Client: What surface does this minibinder cover?

Consultant: A mostly helical face of SlmA, the gammaproteobacterial nucleoid occlusion factor, with hydrophobic side chains amid charged and polar ones. All structures and binding changes here are a model's predictions, not measurements.

Client: The target sequence is MAGERKQAILEALARELEDRPGGKVTTAGLARAVGVSEAALYRHFPSKARMYEGLISFAEDGVFSRINQIMEDDKETRQRCARVLYLLLGFAERNPGIVRLLLGDALVGEHERLHERIQVFFERLQTQFRQILREARLREDVVLSVSSEAAAETLVIYLEGRMRQFLRTRFAVSPLSNWETEWRLIDRGMFS

The starting binder is MEELVKKILSDKKASSFFKFFFEFYVEQYKRNGGKLKVTDESFKGFNSDEKKLFEKFVEFISKQ

Predicted complex (target, then binder):
């Protein structure tokens, strides 16, 4: 199926990004990794930029489907925030190649629109957290120490910081390495 | 259930994406007291082989 071939190409792209931190992915190298010609890659994705966009969208769809599951399963604001953030940190830990992409590491010399696509991804995460926090305020079961906007931005900045450290240490320091301690700090500071 | 989960996670057809999200669903099942709500959205991002692997898990837990 065409959709399954696209998925296989995107999974190979993520692997290539992971295996060569700081290095460039070429379409020739990717074709070799998938076991197809470059022409076959281009039949599914007309450019490397479109492959990167596809990978961001694939990761986004997968992550947000599971965020929706969390929202269905848990109604308490603190637990929703903790579980969504934990999901994102764990996803980063298991997908170092996608972390490179989301932080722009692989984009030197690539189309400027890829930076815009990444911004959309992080804006969607921030909007999700803001929605969770606003819903809690409307239900009056949680008192925030700051605005919903400031709290949501803080959670996304924390995630980005953990992703940046993960990349900077060549994937040696897990985004989850101090999760329990750091969540307690956030929880006590934000939900007082 | 542990043997089935290990078998699914070790299957050569399971991608890194599938394994991460499958483990997420196993954890949800455990947290919810042996229940998991499964819809078409639960399969998002799984290819046909991965859907079959996940369906084995879904079928197993439906009989518990």

What does the replacement F20->Q do in the binder's second helix?

Consultant: Predicted binding is greatly reduced. F20 lies against the target's L87, G90, F91 and R94, and with glutamine the model cannot place the binder reliably. A polar amide probably suits this largely nonpolar patch poorly.

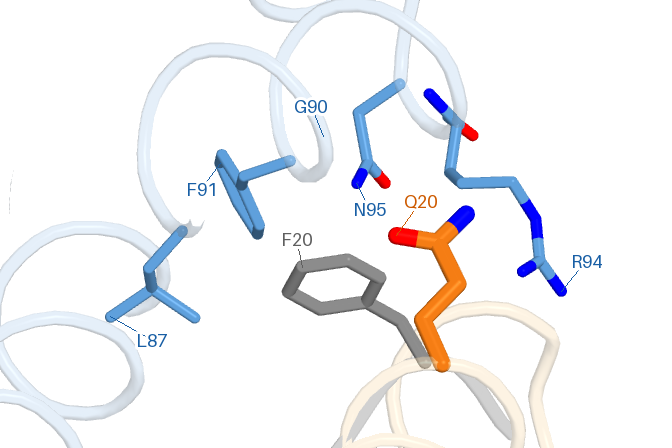
F20->Q overlaid on the earlier pose near L87, G90, F91 and R94, with the old side chain gray, the new one orange and target residues blue. Throughout, dashed lines are the polar contacts of just the one model drawn; only those that persist from model to model count as bonds in the text.

Client: And F46->V + N47->H, in the loop after that helix?

Consultant: This ranks far worse, with no dependable docking. F46 rests on the target's R66, while N47 only grazes its E4 and Q7. Valine may be too small to replace the ring, but either change could be responsible.

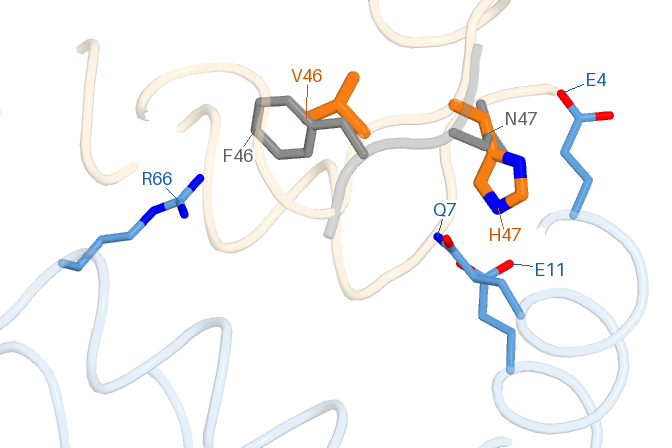
F46->V + N47->H with target E4, Q7, E11 and R66.

Client: What about F46->L + S48->R, reaching into the third helix?

Consultant: It is predicted to weaken binding. Arginine turns serine's side-chain hydrogen bond with the target's E4 into a salt bridge, but leucine leaves the target's R66, and the binder's F21 loses target V63. Lost packing may outweigh the charge pair.

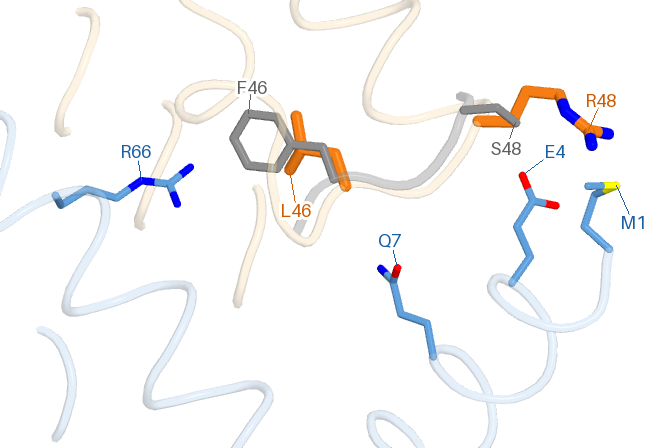
F46->L + S48->R with target E4, Q7 and R66.

Client: How does R31->E + E41->Y fare?

Consultant: Far worse in the ranking, and the binder's placement becomes uncertain. R31, in the second helix, sits against the target's like-charged R83, and loop residue E41 hydrogen-bonds to its S65. Glutamate looks attractive beside R83, but the target's acidic D73 and D74 are also nearby. The two effects cannot be separated.

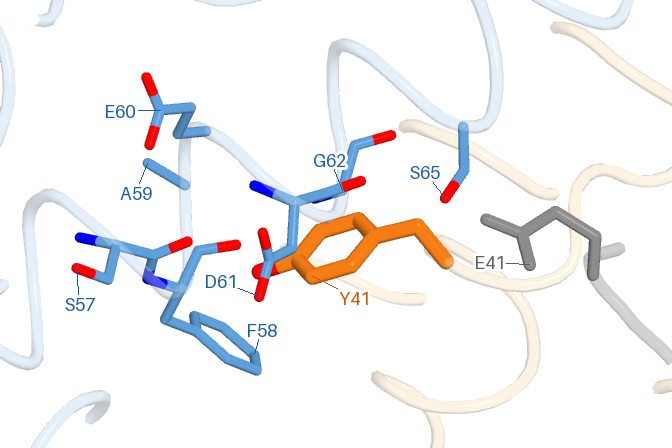
E41->Y overlaid on the earlier pose near target D61, G62 and S65.

Client: Next is Y25->N, in the second helix.

Consultant: Predicted binding is improved, so this becomes the working design. Tyrosine packs against and hydrogen-bonds to the target's R66, whereas asparagine only brushes R66 and Q69. The binder's F46 also loses R66. Fewer contacts do not explain the gain, though removing bulk might ease crowding.

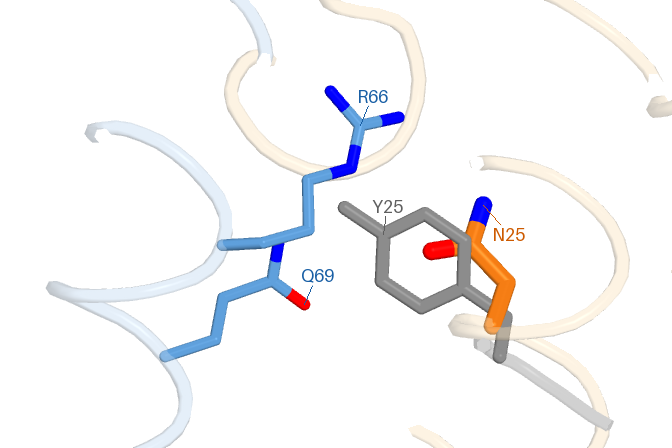
Y25->N with target R66 and Q69.

Client: And its neighbor, F24->L?

Consultant: That ranks far worse than the working design. The ring spans the target's R66, Q69 and I70, while leucine settles against L87 instead. The binder's S42 gains a hydrogen bond to target Q69, but that apparently cannot make up for a broad aromatic face.

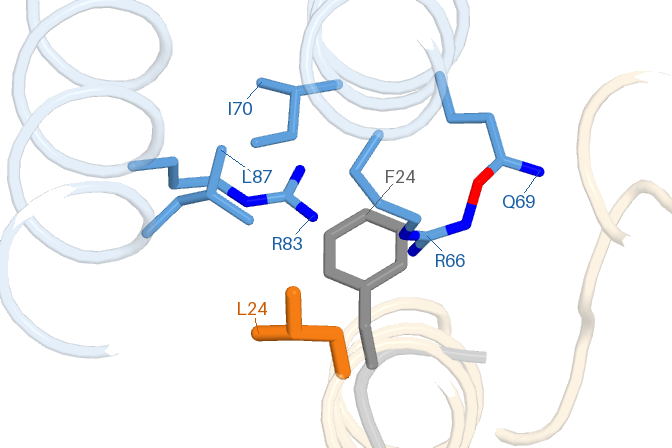
F24->L with target R66, Q69, I70 and L87.

Client: What happens with F17->D + F21->H on the same helix?

Consultant: Predicted binding is sharply reduced, and no reliable pose emerges. On the target, F17 contacts E11, L55, F58, F91, N95 and I98, and F21 covers G62, V63, R66 and F91. Burying a charge and a polar ring among so many hydrophobic groups is probably costly.

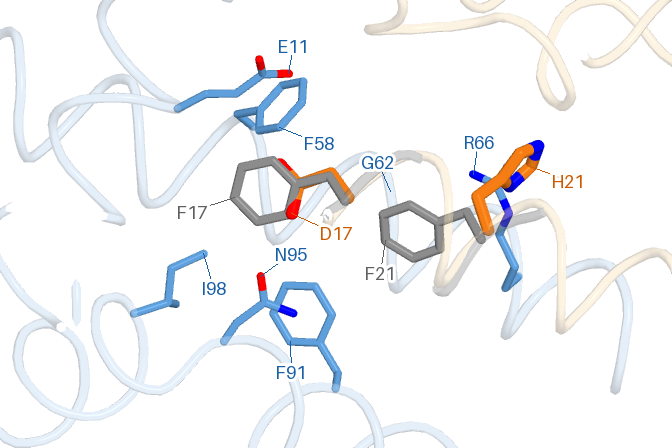
F17->D + F21->H overlaid on the earlier pose near target F58, G62, R66 and F91.

Client: Does K19->W, also on that helix, change anything?

Consultant: It is predicted to diminish binding greatly. Both side chains merely skim the target's R94. Elsewhere, binder S15 gains target E11 and binder K44 loses target D61, shifts that hardly explain so large a drop.

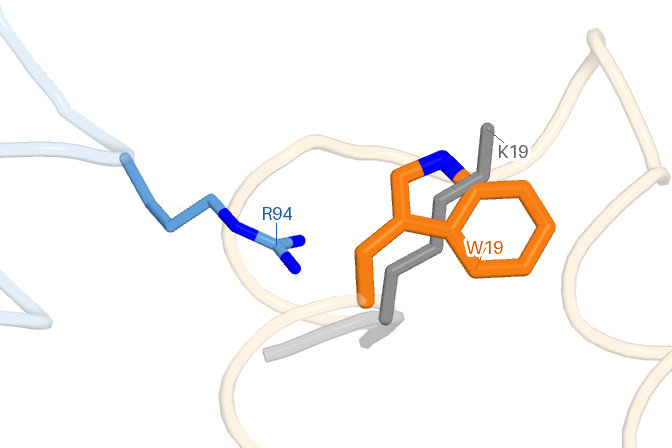
K19->W with target R94.

Client: Back in the loop, what about E41->D + F43->Y?

Consultant: The pair ranks better and joins the working design. Aspartate keeps glutamate's hydrogen bond to the target's S65 and its packing on S65 and Q69. F43 has no consistent target contact, and tyrosine just grazes the target's R66. The contacts reveal neither the cause nor which replacement matters.

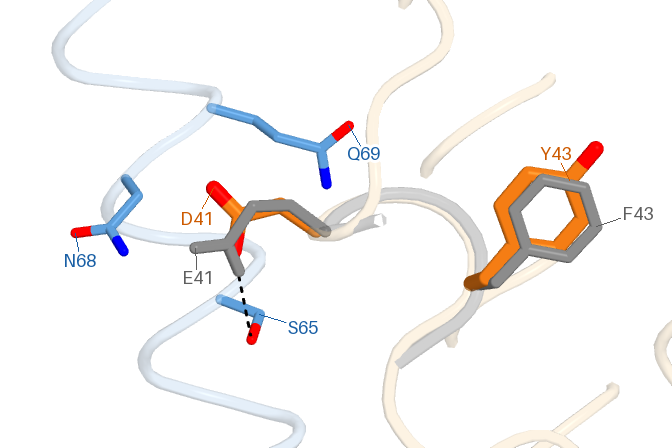
E41->D + F43->Y with target S65, N68 and Q69.

Client: And S15->G + Q28->L?

Consultant: This step is predicted to boost binding, and both replacements carry forward. Position 15, just before the second helix, only brushes the target's E11 either way. Within that helix, glutamine's hydrogen bond to target R83 gives way to leucine packing on Q69 and D73, plausibly against their carbon portions. The binder's D41 and N47 gain packing on target N68 and Q7, while its G45 and S48 lose backbone hydrogen bonds. Neither replacement can take sole credit.

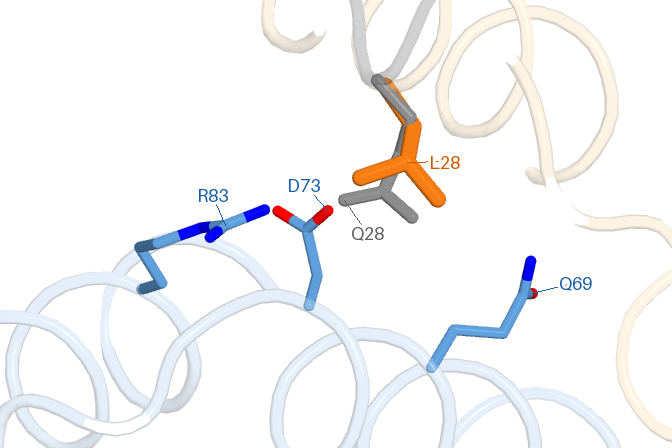
Q28->L with target Q69, D73 and R83.

Client: What does R31->A do?

Consultant: Predicted binding is reduced. In the working design, R31 forms salt bridges with the target's D73 and D74 while lying against R83. Alanine loses both bridges, and the binder's L28 slips off target Q69. Attraction to the acids seems to outweigh repulsion from R83.

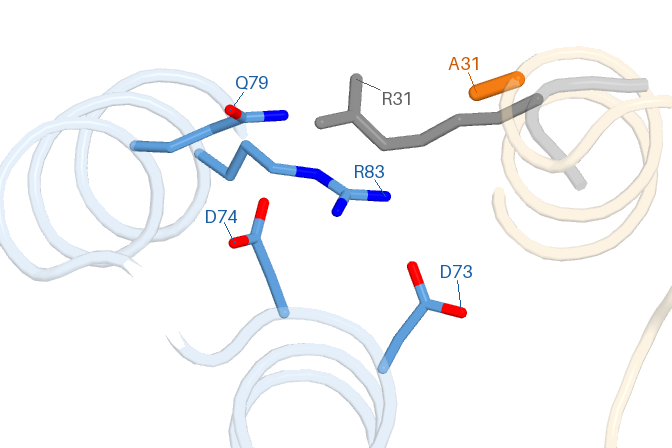
R31->A with target D73, D74, Q79 and R83.

Client: How about F17->L + F21->Y?

Consultant: It ranks worse. Leucine keeps the target's F58, F91 and N95 but loses E11, L55 and I98. Tyrosine hydrogen-bonds to the target's V63 backbone but stops packing on V63 and F91, and loop contacts rearrange. Together they seem to fill the hydrophobic patch less completely.

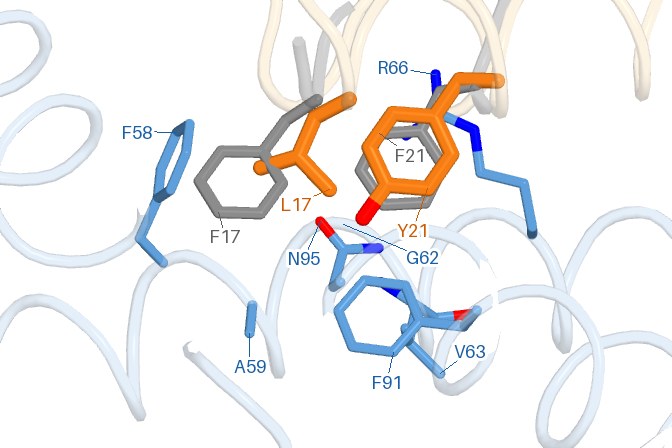
F17->L + F21->Y with target F58, G62, V63, R66 and F91.

Client: And L28->A?

Consultant: Alanine is predicted to weaken binding. Leucine's packing on the target's Q69 and D73 dwindles to a light touch on D73. Binder N32 now leans on D73, but binder N25 loses a hydrogen bond to target Q69, and binder R31 its bridge to D74. Leucine's bulk may hold its neighbors in position.

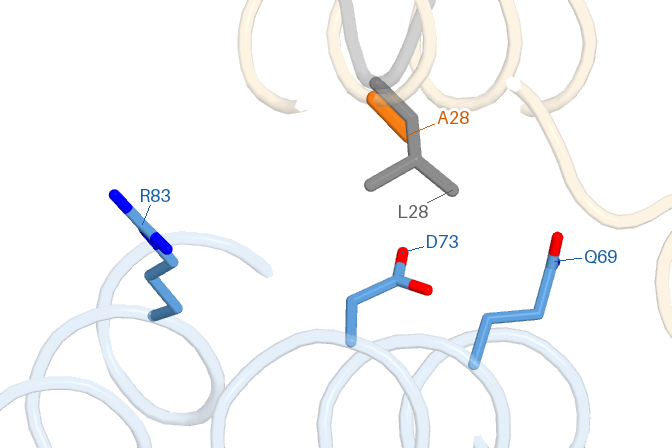
L28->A with target Q69, D73 and R83.

Client: What about E50->V, in the third helix?

Consultant: Predicted binding is much reduced. Glutamate hydrogen-bonds to the target's Q7, despite the like-charged E11 nearby. Valine makes no lasting contact, and the binder's D41 and K44 lose packing on target N68 and D61. That hydrogen bond may help anchor the adjoining loop.

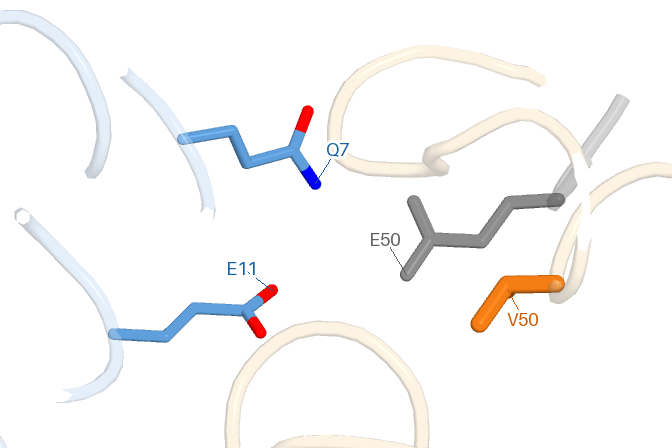
E50->V with target Q7 and E11.

Client: And N32->D + K37->L, where the second helix leads into the loop?

Consultant: The combination ranks worse. Asparagine's hydrogen bond to the target's D73 becomes a meeting of like charges, and leucine gives up lysine's salt bridge with the target's E72. Both plausibly suit this acidic edge poorly, although binder S48 regains a backbone hydrogen bond to target E4.

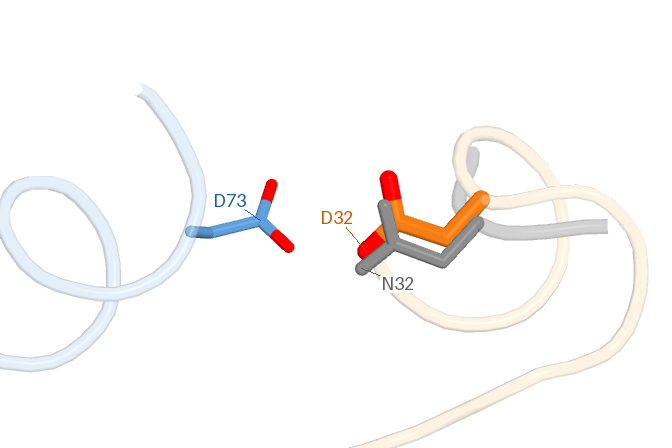
N32->D with target D73.

Client: What comes of S16->Y + G45->Y?

Consultant: They are predicted to diminish binding substantially. Both original residues scarcely meet the target. Y16, in the second helix, now packs against target E11, A14 and R15. Y45, in the loop, packs against target F58 and D61 and hydrogen-bonds to D61 and Q7. However, the binder's F17, F24 and L28 lose target F91, Q69 and D73, respectively. The added bulk may pry the helix from its seat.

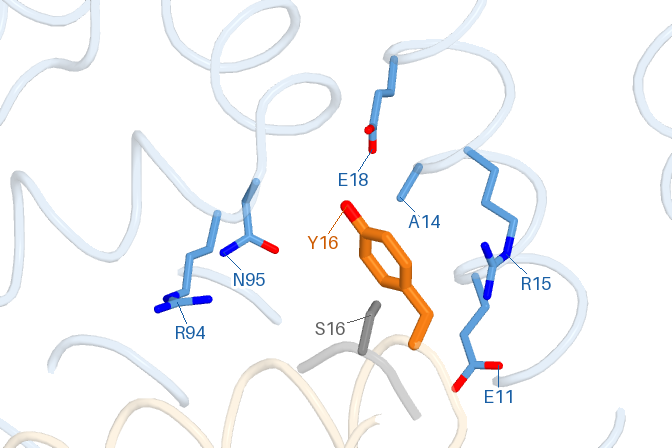
S16->Y with target E11, A14 and R15.

Client: How does F24->L + R31->Y compare?

Consultant: It ranks far worse. Leucine retains the target's R66 and L87 but loses Q69 and I70. Tyrosine trades arginine's salt bridges for hydrogen bonds to target D74 and Q79. The binder's F17 and F20 also shed some packing. Since F24->L alone causes a large predicted drop, tyrosine's share is unclear.

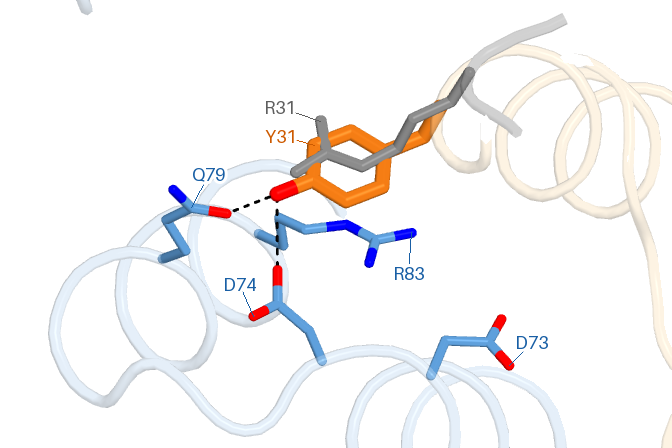
R31->Y with target D73, D74, Q79 and R83.

Client: And K19->Q + F20->L?

Consultant: Predicted binding is greatly reduced, with no trustworthy placement. K19 only skims the target's R94, whereas F20 covers its L87, G90, F91 and R94. Leucine is hydrophobic, so the site may need a ring's shape too. But the earlier replacement at 19 also ranks far worse, so K19->Q could contribute.

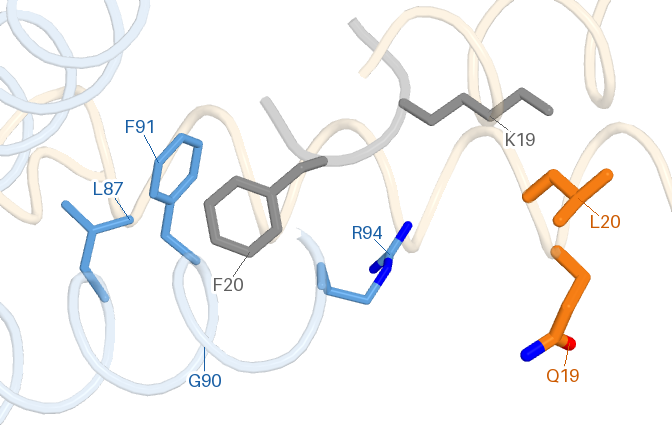
K19->Q + F20->L overlaid on the earlier pose near target L87, G90, F91 and R94.

Client: Which design is best overall?

Consultant: The one carrying S15->G + Y25->N + Q28->L + E41->D + F43->Y. It ranks far better than the start, with a confidently predicted interface.

Its sequence is MEELVKKILSDKKAGSFFKFFFEFNVELYKRNGGKLKVTDDSYKGFNSDEKKLFEKFVEFISKQ

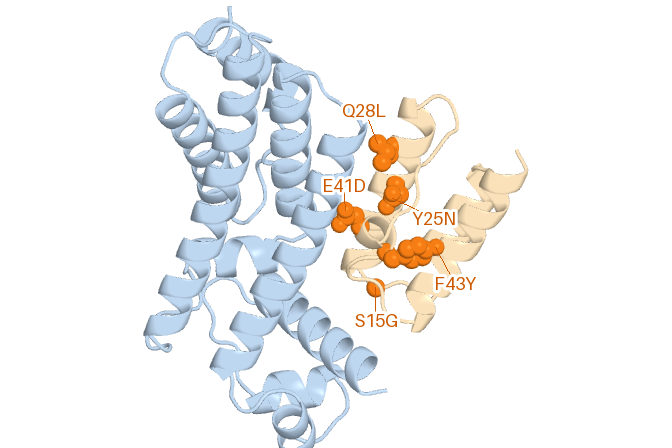
The final complex, with the target pale blue, the binder pale orange and side chains that differ from the start as orange spheres.

Client: So what does this target want from a binder?

Consultant: The predictions favor phenylalanines at binder positions 17, 20, 21 and 24, covering the target's surface around F58, V63, I70, L87 and F91. The evidence is most direct for 20 and 24, since 17 and 21 change only together. Beside them, the model prefers asparagine to tyrosine at 25, and leucine to alanine at 28.

Around that core, the favored design pairs binder R31, N32 and K37 with the target's acidic E72, D73 and D74. Its E23 bridges to target R94, its D41 hydrogen-bonds to target S65, and its E50 to target Q7.

The predictions argue against smaller or polar replacements for the core rings, tryptophan at 19, tyrosines at 16 and 45 together, and stripping the polar partners from the rim. Extra contacts are not favored when they come at the expense of core packing.